# Nanobody variants against a phage gp6-like head-tail connector protein

Target, the phage gp6-like head-tail connector protein: MSLSRRRASTVAVDLDRLKRHLRIEFDDEDTELEGYLAAAQGSALRYMNRDTVPAGAEAEVDAAVLLIAGDLYENRERQSTAELFENRSARWLLDPYRLLRI

Starting nanobody, numbered sequentially along the chain: EVQLVESGGGVVQPGGSLRLSCAASGFTSDIYFMYWYRQAAGIERELIASINSRDIIYYVDSVKGRFTISRDNSENTMYLQMNSLRAEDTGLYYCASLEIDFDGGTSINPYWGQGTLVTVSS

Predicted starting complex, target first:
């Protein structure tokens, strides 16, 4: 069965893309990696102050999600959340799509 | 190697117009985003407009309605049409880009032009 079944959902970045980004060839951490993807997506939407990915901006949001999820994975043994965008490249990708709050 | 070359800066009176160009070359991915930044004296560089690979456009509020970003796909050139110019628009205008390559992993590569000076004065 194809692991790409997640493409049929609303998730733009699937597990296979994250594993290629991280050069992971094993399946032992798949549940944890899915959690990092979900957290990264939530963090990107929160940074942009949006409920959904802006239409036409999917590539930059996908790249940002991959970067954020990768940071979460690399720092998985720390006791910190990765909601904050400390990754400069992720911020640069998302900045044009930020909605200002009043 | 990616190169961004700005042109079209100059001196113009308030209310006047200028058209900036950013000629881009050397991208190896078809996923790249182009930005216009400006820097006034004593101020940090600010994003004023952008266009992504899908022609999704952003403007900062202070230029909305006065500036127009566009792209000529056949010449790999981005433009910034600046109308109704004000003294506050004086500054160094930079073209910038981010190139995304998903092959073999994700890489994000920033590039900057040299800047072109816009002076709005009587």

All structures and outcomes here come from computation, and none reflects a measured affinity.

## Phenylalanine 102 to leucine

Binder Phe102, in CDR3, rests against Ala63 and Leu66 on a target helix. The predicted effect of leucine on binding is detrimental. The variant has no reliable modelled pose, but a smaller side chain may cover this nonpolar patch less well. The starting design remains the parent sequence.

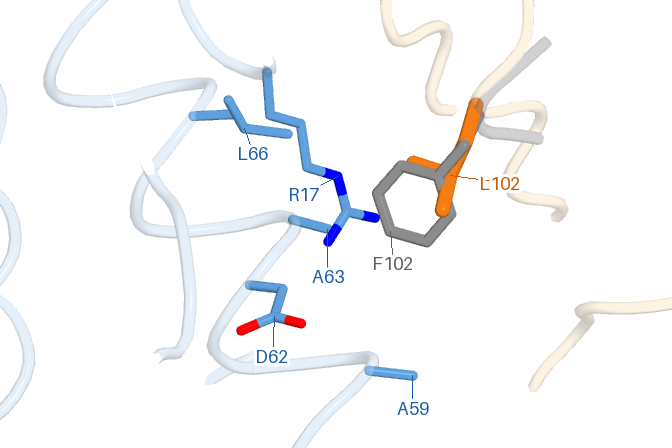
Phenylalanine 102 to leucine, with the old side chain in gray, the new one in orange, and target residues including Ala63 and Leu66 in blue. Throughout, dashed lines are the polar contacts of just the one model drawn; a bond that most other predictions lack is treated as absent in the text.

## Isoleucine 56 to phenylalanine

Binder Ile56, in CDR2, lies against Gly56 in a target loop. In this binder, phenylalanine is predicted to reduce binding. Its placement is uncertain, though a rigid ring may be too bulky so close to the target backbone. Ile56 stays.

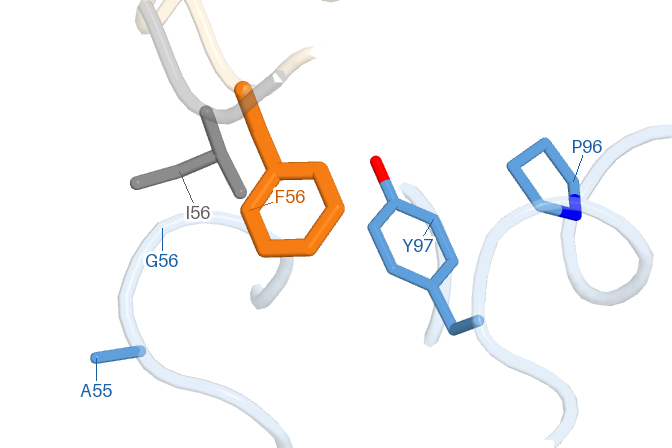
Isoleucine 56 to phenylalanine, with target Ala55, Gly56, Pro96 and Tyr97.

## Arginine 54 to glycine and tyrosine 58 to asparagine

Here two CDR2 mutations are examined together, at Arg54, which touches target Gly56, and Tyr58, which lies against target Pro96. Predicted binding is diminished by the pair. The new contacts cannot be read with confidence, and neither mutation can be blamed alone. Neither is kept from this variant.

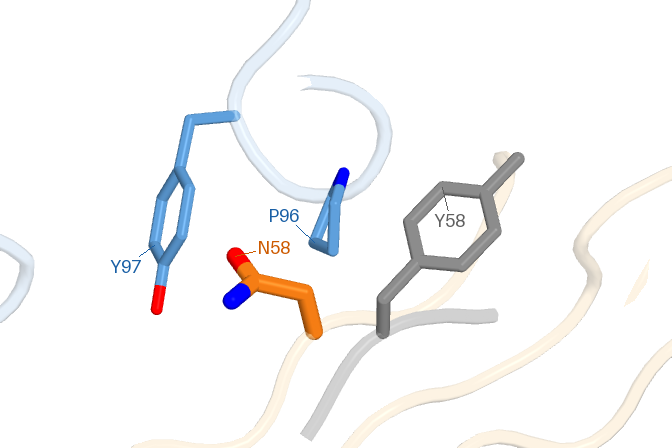
Tyrosine 58 to asparagine, with target Pro96 and Tyr97.

## Tyrosine 35 to methionine and glycine 104 to tyrosine

Tyr35 in CDR1 grazes target Trp92 and Pro96, while Gly104 in CDR3 just reaches target Arg23. In comparison to the parent sequence, the binder carrying both mutations shows essentially no change in predicted affinity.

Met35 finds no consistent partner, and Tyr104 still only brushes Arg23. Binder Leu47 gains contact with target Asp95, while binder Ile100 and Thr106 lose their packing against target Ala63 and His21, respectively. Both mutated sites seem peripheral in this parent sequence, which is retained.

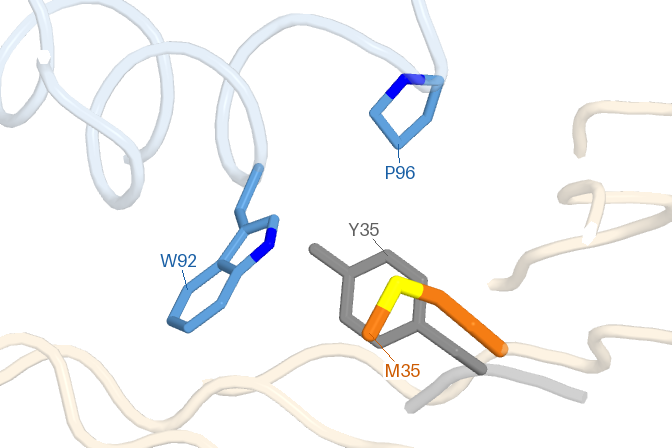
Tyrosine 35 to methionine, with target Trp92 and Pro96.

## Glycine 105 to tyrosine

Gly105, in CDR3, makes glancing contact with target Arg20 and His21. Tyrosine at this site in the binder leaves predicted binding about as it is. The ring only skims target His21 and Arg23, so it probably buries little extra surface. Gly105 stays.

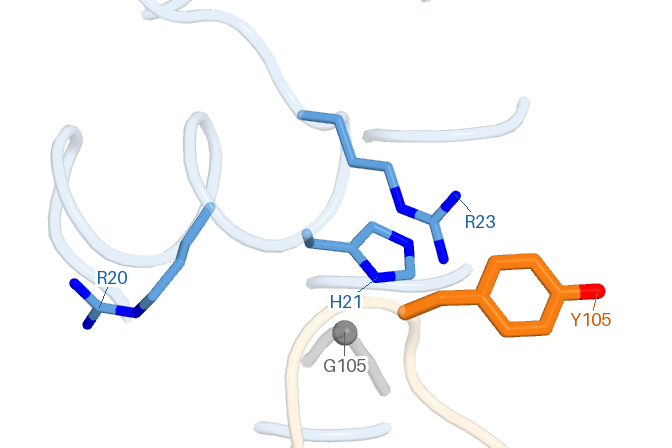
Glycine 105 to tyrosine, with target Arg20, His21 and Arg23.

## Glycine 104 to aspartate and threonine 106 to histidine

In CDR3, Gly104 sits at the fringe of target Arg23. Thr106 hydrogen-bonds to target His21 through both backbone and side chain, and presses against His21 and Leu66. The effect of the two mutations on computed binding is detrimental.

No dependable pose emerges. Histidine might crowd the site, or the added negative charge might be costly, and this variant cannot separate the two. Both are dropped.

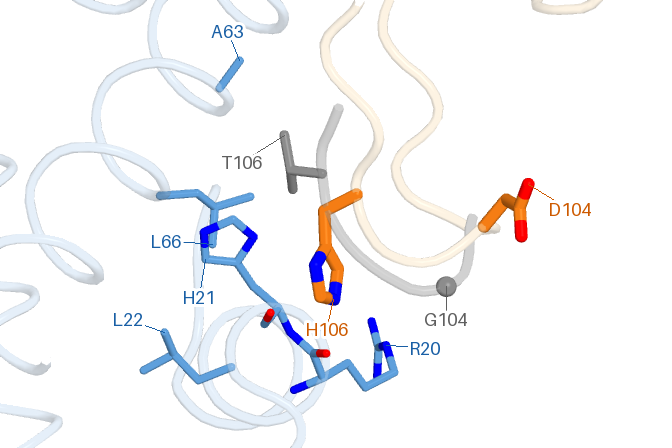
Threonine 106 to histidine and glycine 104 to aspartate, with target residues including His21, Ala63 and Leu66.

## Tyrosine 58 to phenylalanine

Tyr58, in CDR2, leans on target Pro96, and phenylalanine removes only its hydroxyl. In this binder, the mutation does not appreciably alter predicted binding. The hydroxyl may be dispensable, although the pose is too uncertain to confirm that the ring stays in place. The parent sequence is unchanged.

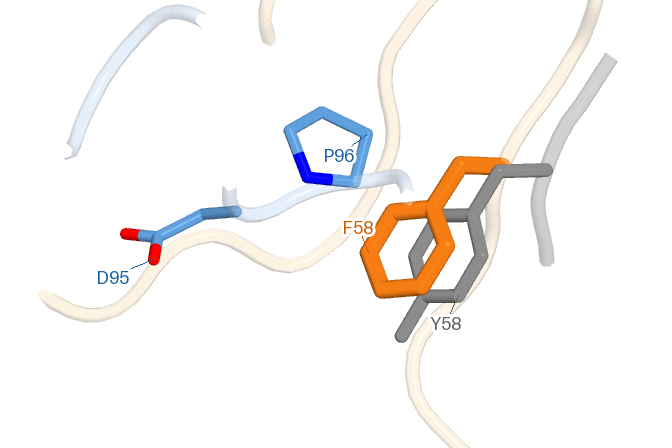
Tyrosine 58 to phenylalanine, with target Asp95 and Pro96.

## Isoleucine 100 to phenylalanine

Here phenylalanine is examined in place of CDR3 Ile100, which contacts target Ala63 and Leu93. Modelled binding is diminished by it. The new contacts are unresolved, but the space between these helical residues plausibly suits a branched aliphatic side chain better than a broad ring. Ile100 stays.

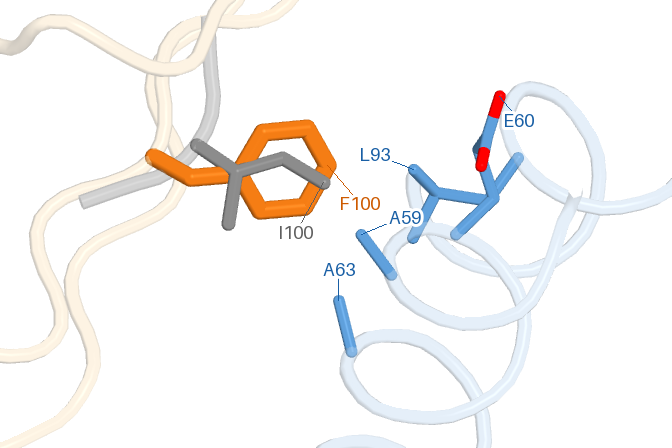
Isoleucine 100 to phenylalanine, with target Ala59, Glu60, Ala63 and Leu93.

## Arginine 54 to tyrosine

Arg54, in CDR2, lies against target Gly56. Compared with the parent sequence, the binder carrying tyrosine shows a loss of predicted affinity. The variant cannot be placed reliably. One possibility is that a flexible, positive side chain better suits the neighborhood of the target's acidic Glu58. Arg54 stays.

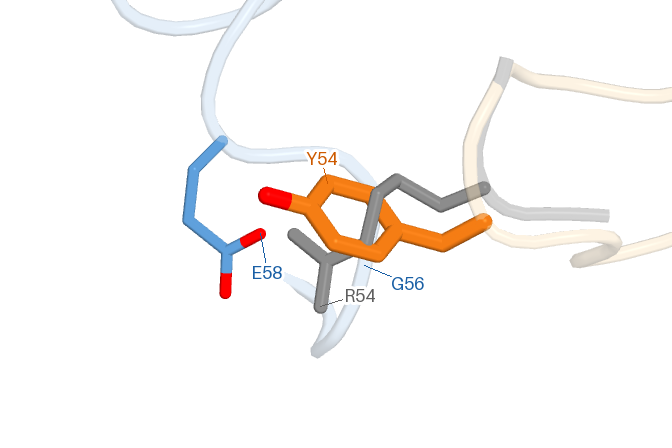
Arginine 54 to tyrosine, with the variant laid onto the parent sequence's pose beside target Gly56 and Glu58.

## Threonine 106 to valine

Thr106, in CDR3, touches target His21 and Leu66, with backbone and side-chain hydrogen bonds to His21. Valine, which swaps the hydroxyl for a methyl group, strengthens predicted binding to the target.

Val106 gives up the side-chain hydrogen bond but keeps the backbone one, and its packing extends to target Ala63 and Leu67. Binder Tyr35 also settles against target Trp92. The site around position 106 is largely nonpolar, so burying a methyl is probably worth more than the lost bond. This variant becomes the parent sequence.

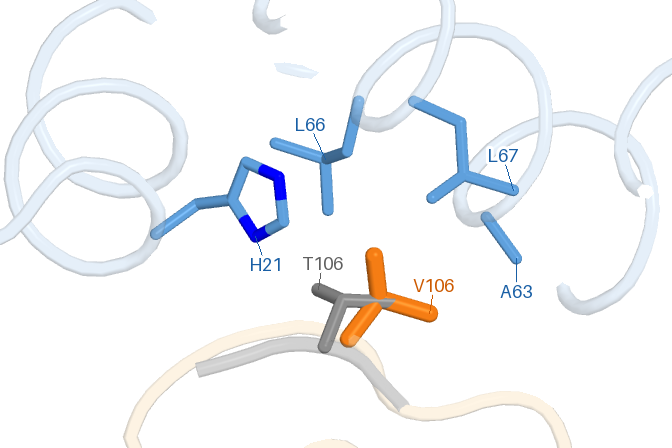
Threonine 106 to valine, with target His21, Ala63, Leu66 and Leu67.

## Isoleucine 31 to leucine

Ile31, in CDR1, only brushes target Ala59. The predicted effect of leucine on binding is neutral. Leu31 meets Ala59 more fully, but binder Phe33 loses contact with target Leu93, and the two shifts may cancel. Ile31 stays.

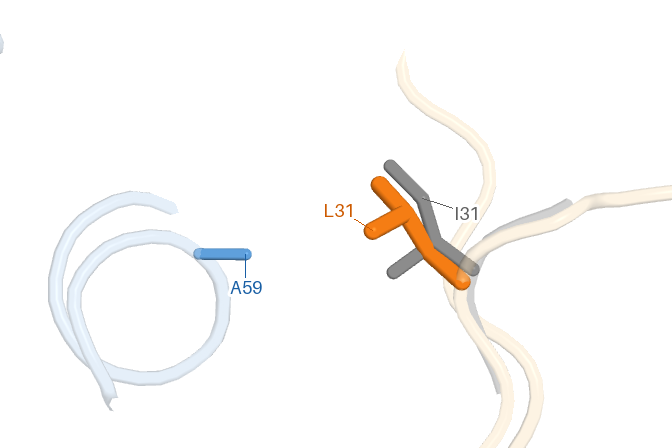
Isoleucine 31 to leucine, with target Ala59.

## Serine 50 to tryptophan

Ser50, in CDR2, lies just within reach of target Pro96. In this binder, tryptophan sharply reduces predicted binding. No trustworthy pose is available, but a likely explanation is that the large indole cannot fit where serine sits and pushes the surfaces apart. Ser50 stays.

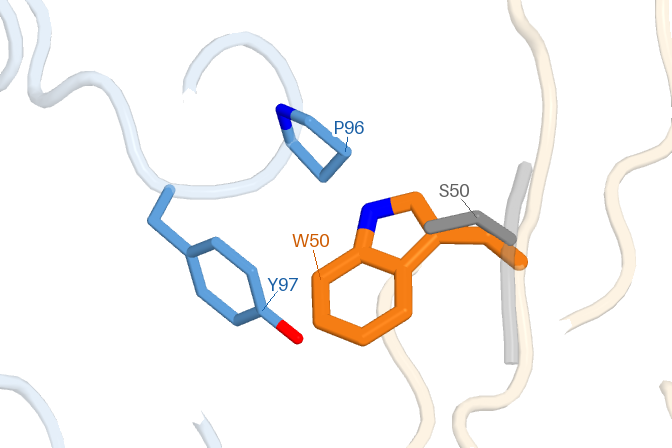
Serine 50 to tryptophan, with target Pro96 and Tyr97.

## Asparagine 52 to aspartate

Here aspartate is examined in place of CDR2 Asn52, which hydrogen-bonds to the target's Gly56 backbone, Glu60 and Tyr97, and also rests against Glu60. Predicted binding is greatly diminished by it.

The resulting geometry is uncertain. Aspartate has nearly the same shape as asparagine, but it lacks the amide hydrogen-bond donor and would put a negative charge beside Glu60, which probably disrupts the network. Asn52 stays.

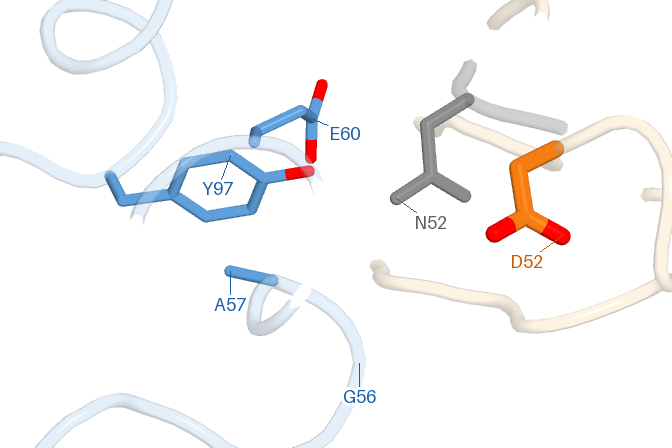
Asparagine 52 to aspartate, with target Gly56, Ala57, Glu60 and Tyr97.

## Valine 106 to leucine

Val106, in CDR3, sits among target His21, Ala63, Leu66 and Leu67, with a backbone hydrogen bond to His21. Relative to the parent sequence, the binder carrying leucine shows no real change in predicted affinity.

Leu106 touches the same residues without the hydrogen bond. Binder Ile100 loses contact with target Ala63 and Leu93, as does binder Phe102 with target Ala59. The larger nonpolar side chain may compensate for these losses. Val106 stays.

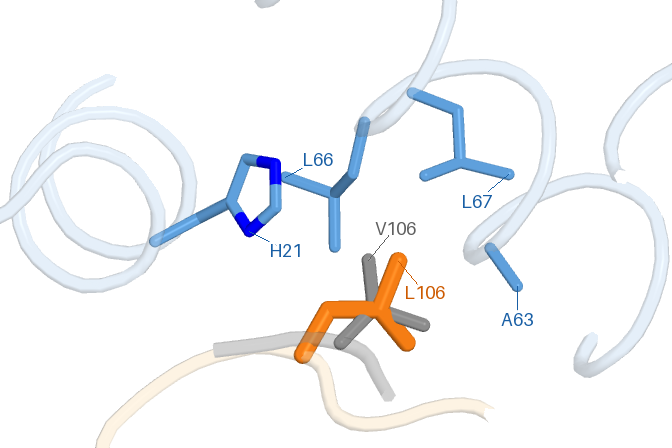
Valine 106 to leucine, with target His21, Ala63, Leu66 and Leu67.

## Phenylalanine 33 to serine and tyrosine 58 to asparagine

Phe33 in CDR1 presses against target Glu60 and Leu93, and Tyr58 in CDR2 against target Pro96. Together, these mutations in the binder greatly strengthen predicted binding.

Ser33 hydrogen-bonds to Glu60, and Asn58 keeps the contact with Pro96. Binder Ser50 now sits against Pro96, and binder Ile100 reaches Glu60. Meanwhile, target Trp92 loses its packing with binder Tyr35 and its hydrogen bond with binder Tyr37, and the salt bridge from binder Arg54 to target Glu58 disappears.

Removing a rigid ring beside Glu60 may let the surfaces seat better, but neither mutation is tested alone. Asn58 also appears in the earlier, unfavorable pairing with Gly54, so its own contribution is unclear. Both mutations enter the parent sequence.

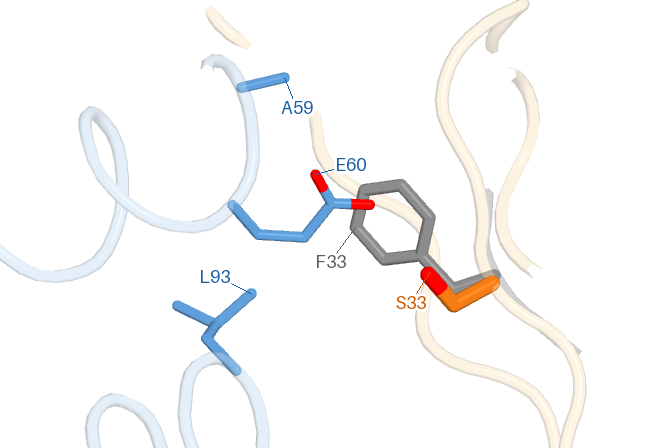
Phenylalanine 33 to serine, with target Ala59, Glu60 and Leu93.

## Leucine 98 to isoleucine

The change is to isoleucine at CDR3 Leu98, which contacts target Trp92 and Leu93. The binder's predicted hold on the target is neither tighter nor looser. Ile98 keeps Trp92 but loses Leu93, suggesting some tolerance in the shape of this nonpolar side chain. Leu98 stays.

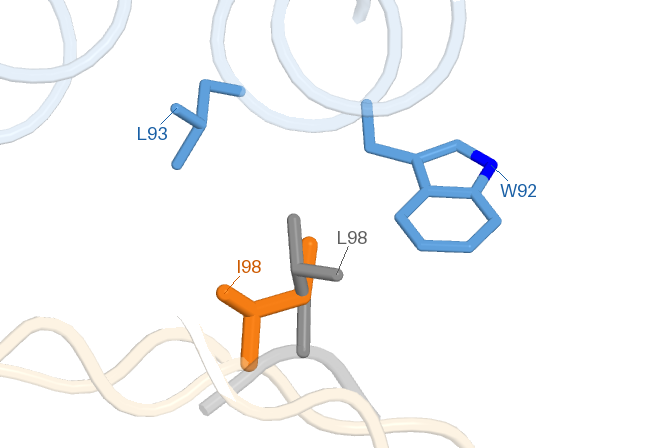
Leucine 98 to isoleucine, with target Trp92 and Leu93.

## Serine 33 to methionine

Ser33, in CDR1, hydrogen-bonds to target Glu60. The predicted effect of methionine on binding is favorable.

Met33 trades that bond for packing against target Glu60, Pro96 and Tyr97. Binder Tyr35 regains contact with target Trp92 and hydrogen-bonds to its backbone, and binder Ala96 also meets Trp92. Flexible methionine plausibly fills space that serine leaves empty, while bending in ways that phenylalanine cannot. Met33 is carried forward.

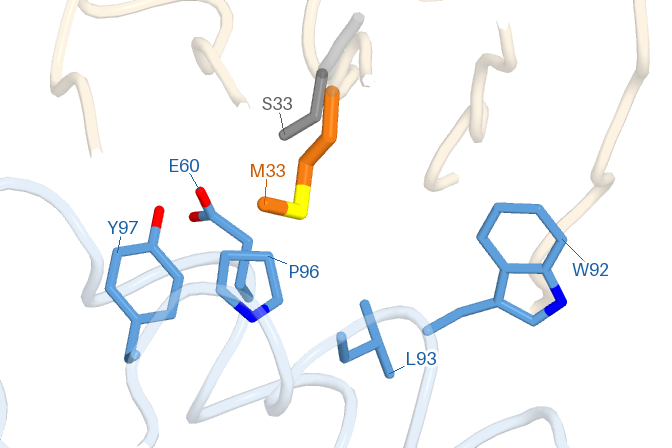
Serine 33 to methionine, with target Glu60, Trp92, Leu93, Pro96 and Tyr97.

## The resulting design

The best design of the series carries phenylalanine 33 to methionine, tyrosine 58 to asparagine and threonine 106 to valine. Its predicted binding is far better than that of the starting design, and its interface is modelled with confidence.

Final sequence: EVQLVESGGGVVQPGGSLRLSCAASGFTSDIYMMYWYRQAAGIERELIASINSRDIINYVDSVKGRFTISRDNSENTMYLQMNSLRAEDTGLYYCASLEIDFDGGVSINPYWGQGTLVTVSS

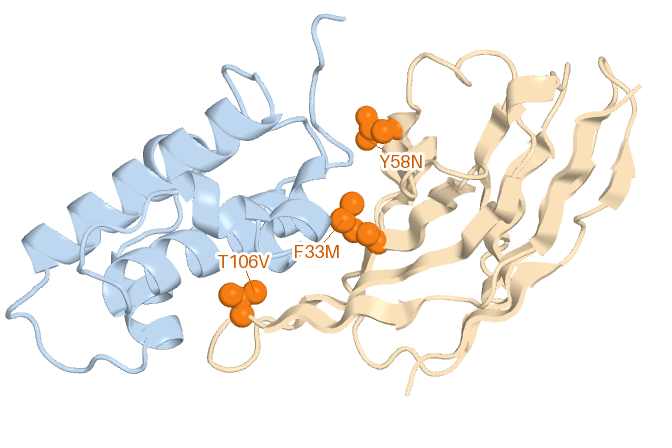
The whole final complex, with the target in pale blue, the binder in pale orange, and the side chains that differ from the start as orange spheres.

## What this target wants from a binder

The predictions favor a nonpolar CDR3 face against the target's helices. Binder Leu98, Ile100, Phe102, Val106 and Ile108 together cover a surface that includes target Ala63, Leu66, Leu67 and Leu93. Size preferences are local: phenylalanine does better than leucine at 102, isoleucine better than phenylalanine at 100, and valine or leucine suits 106. Nearby, binder Tyr35, Tyr37, Ala96, Leu98, Pro110 and Trp112 surround target Trp92.

Around target Glu60, Pro96 and Tyr97, the predictions favor a flexible nonpolar side chain at binder position 33, a small one at 50 and a neutral amide at 52. Asparagine at 58 is compatible with this arrangement, though its separate value is unknown.

The mutations most strongly disfavored are tryptophan at 50 and aspartate at 52, and the aromatic replacements tried at 54 and 56 also lower predicted binding. Variants adding tyrosine at the peripheral positions 104 and 105 bring no predicted gain.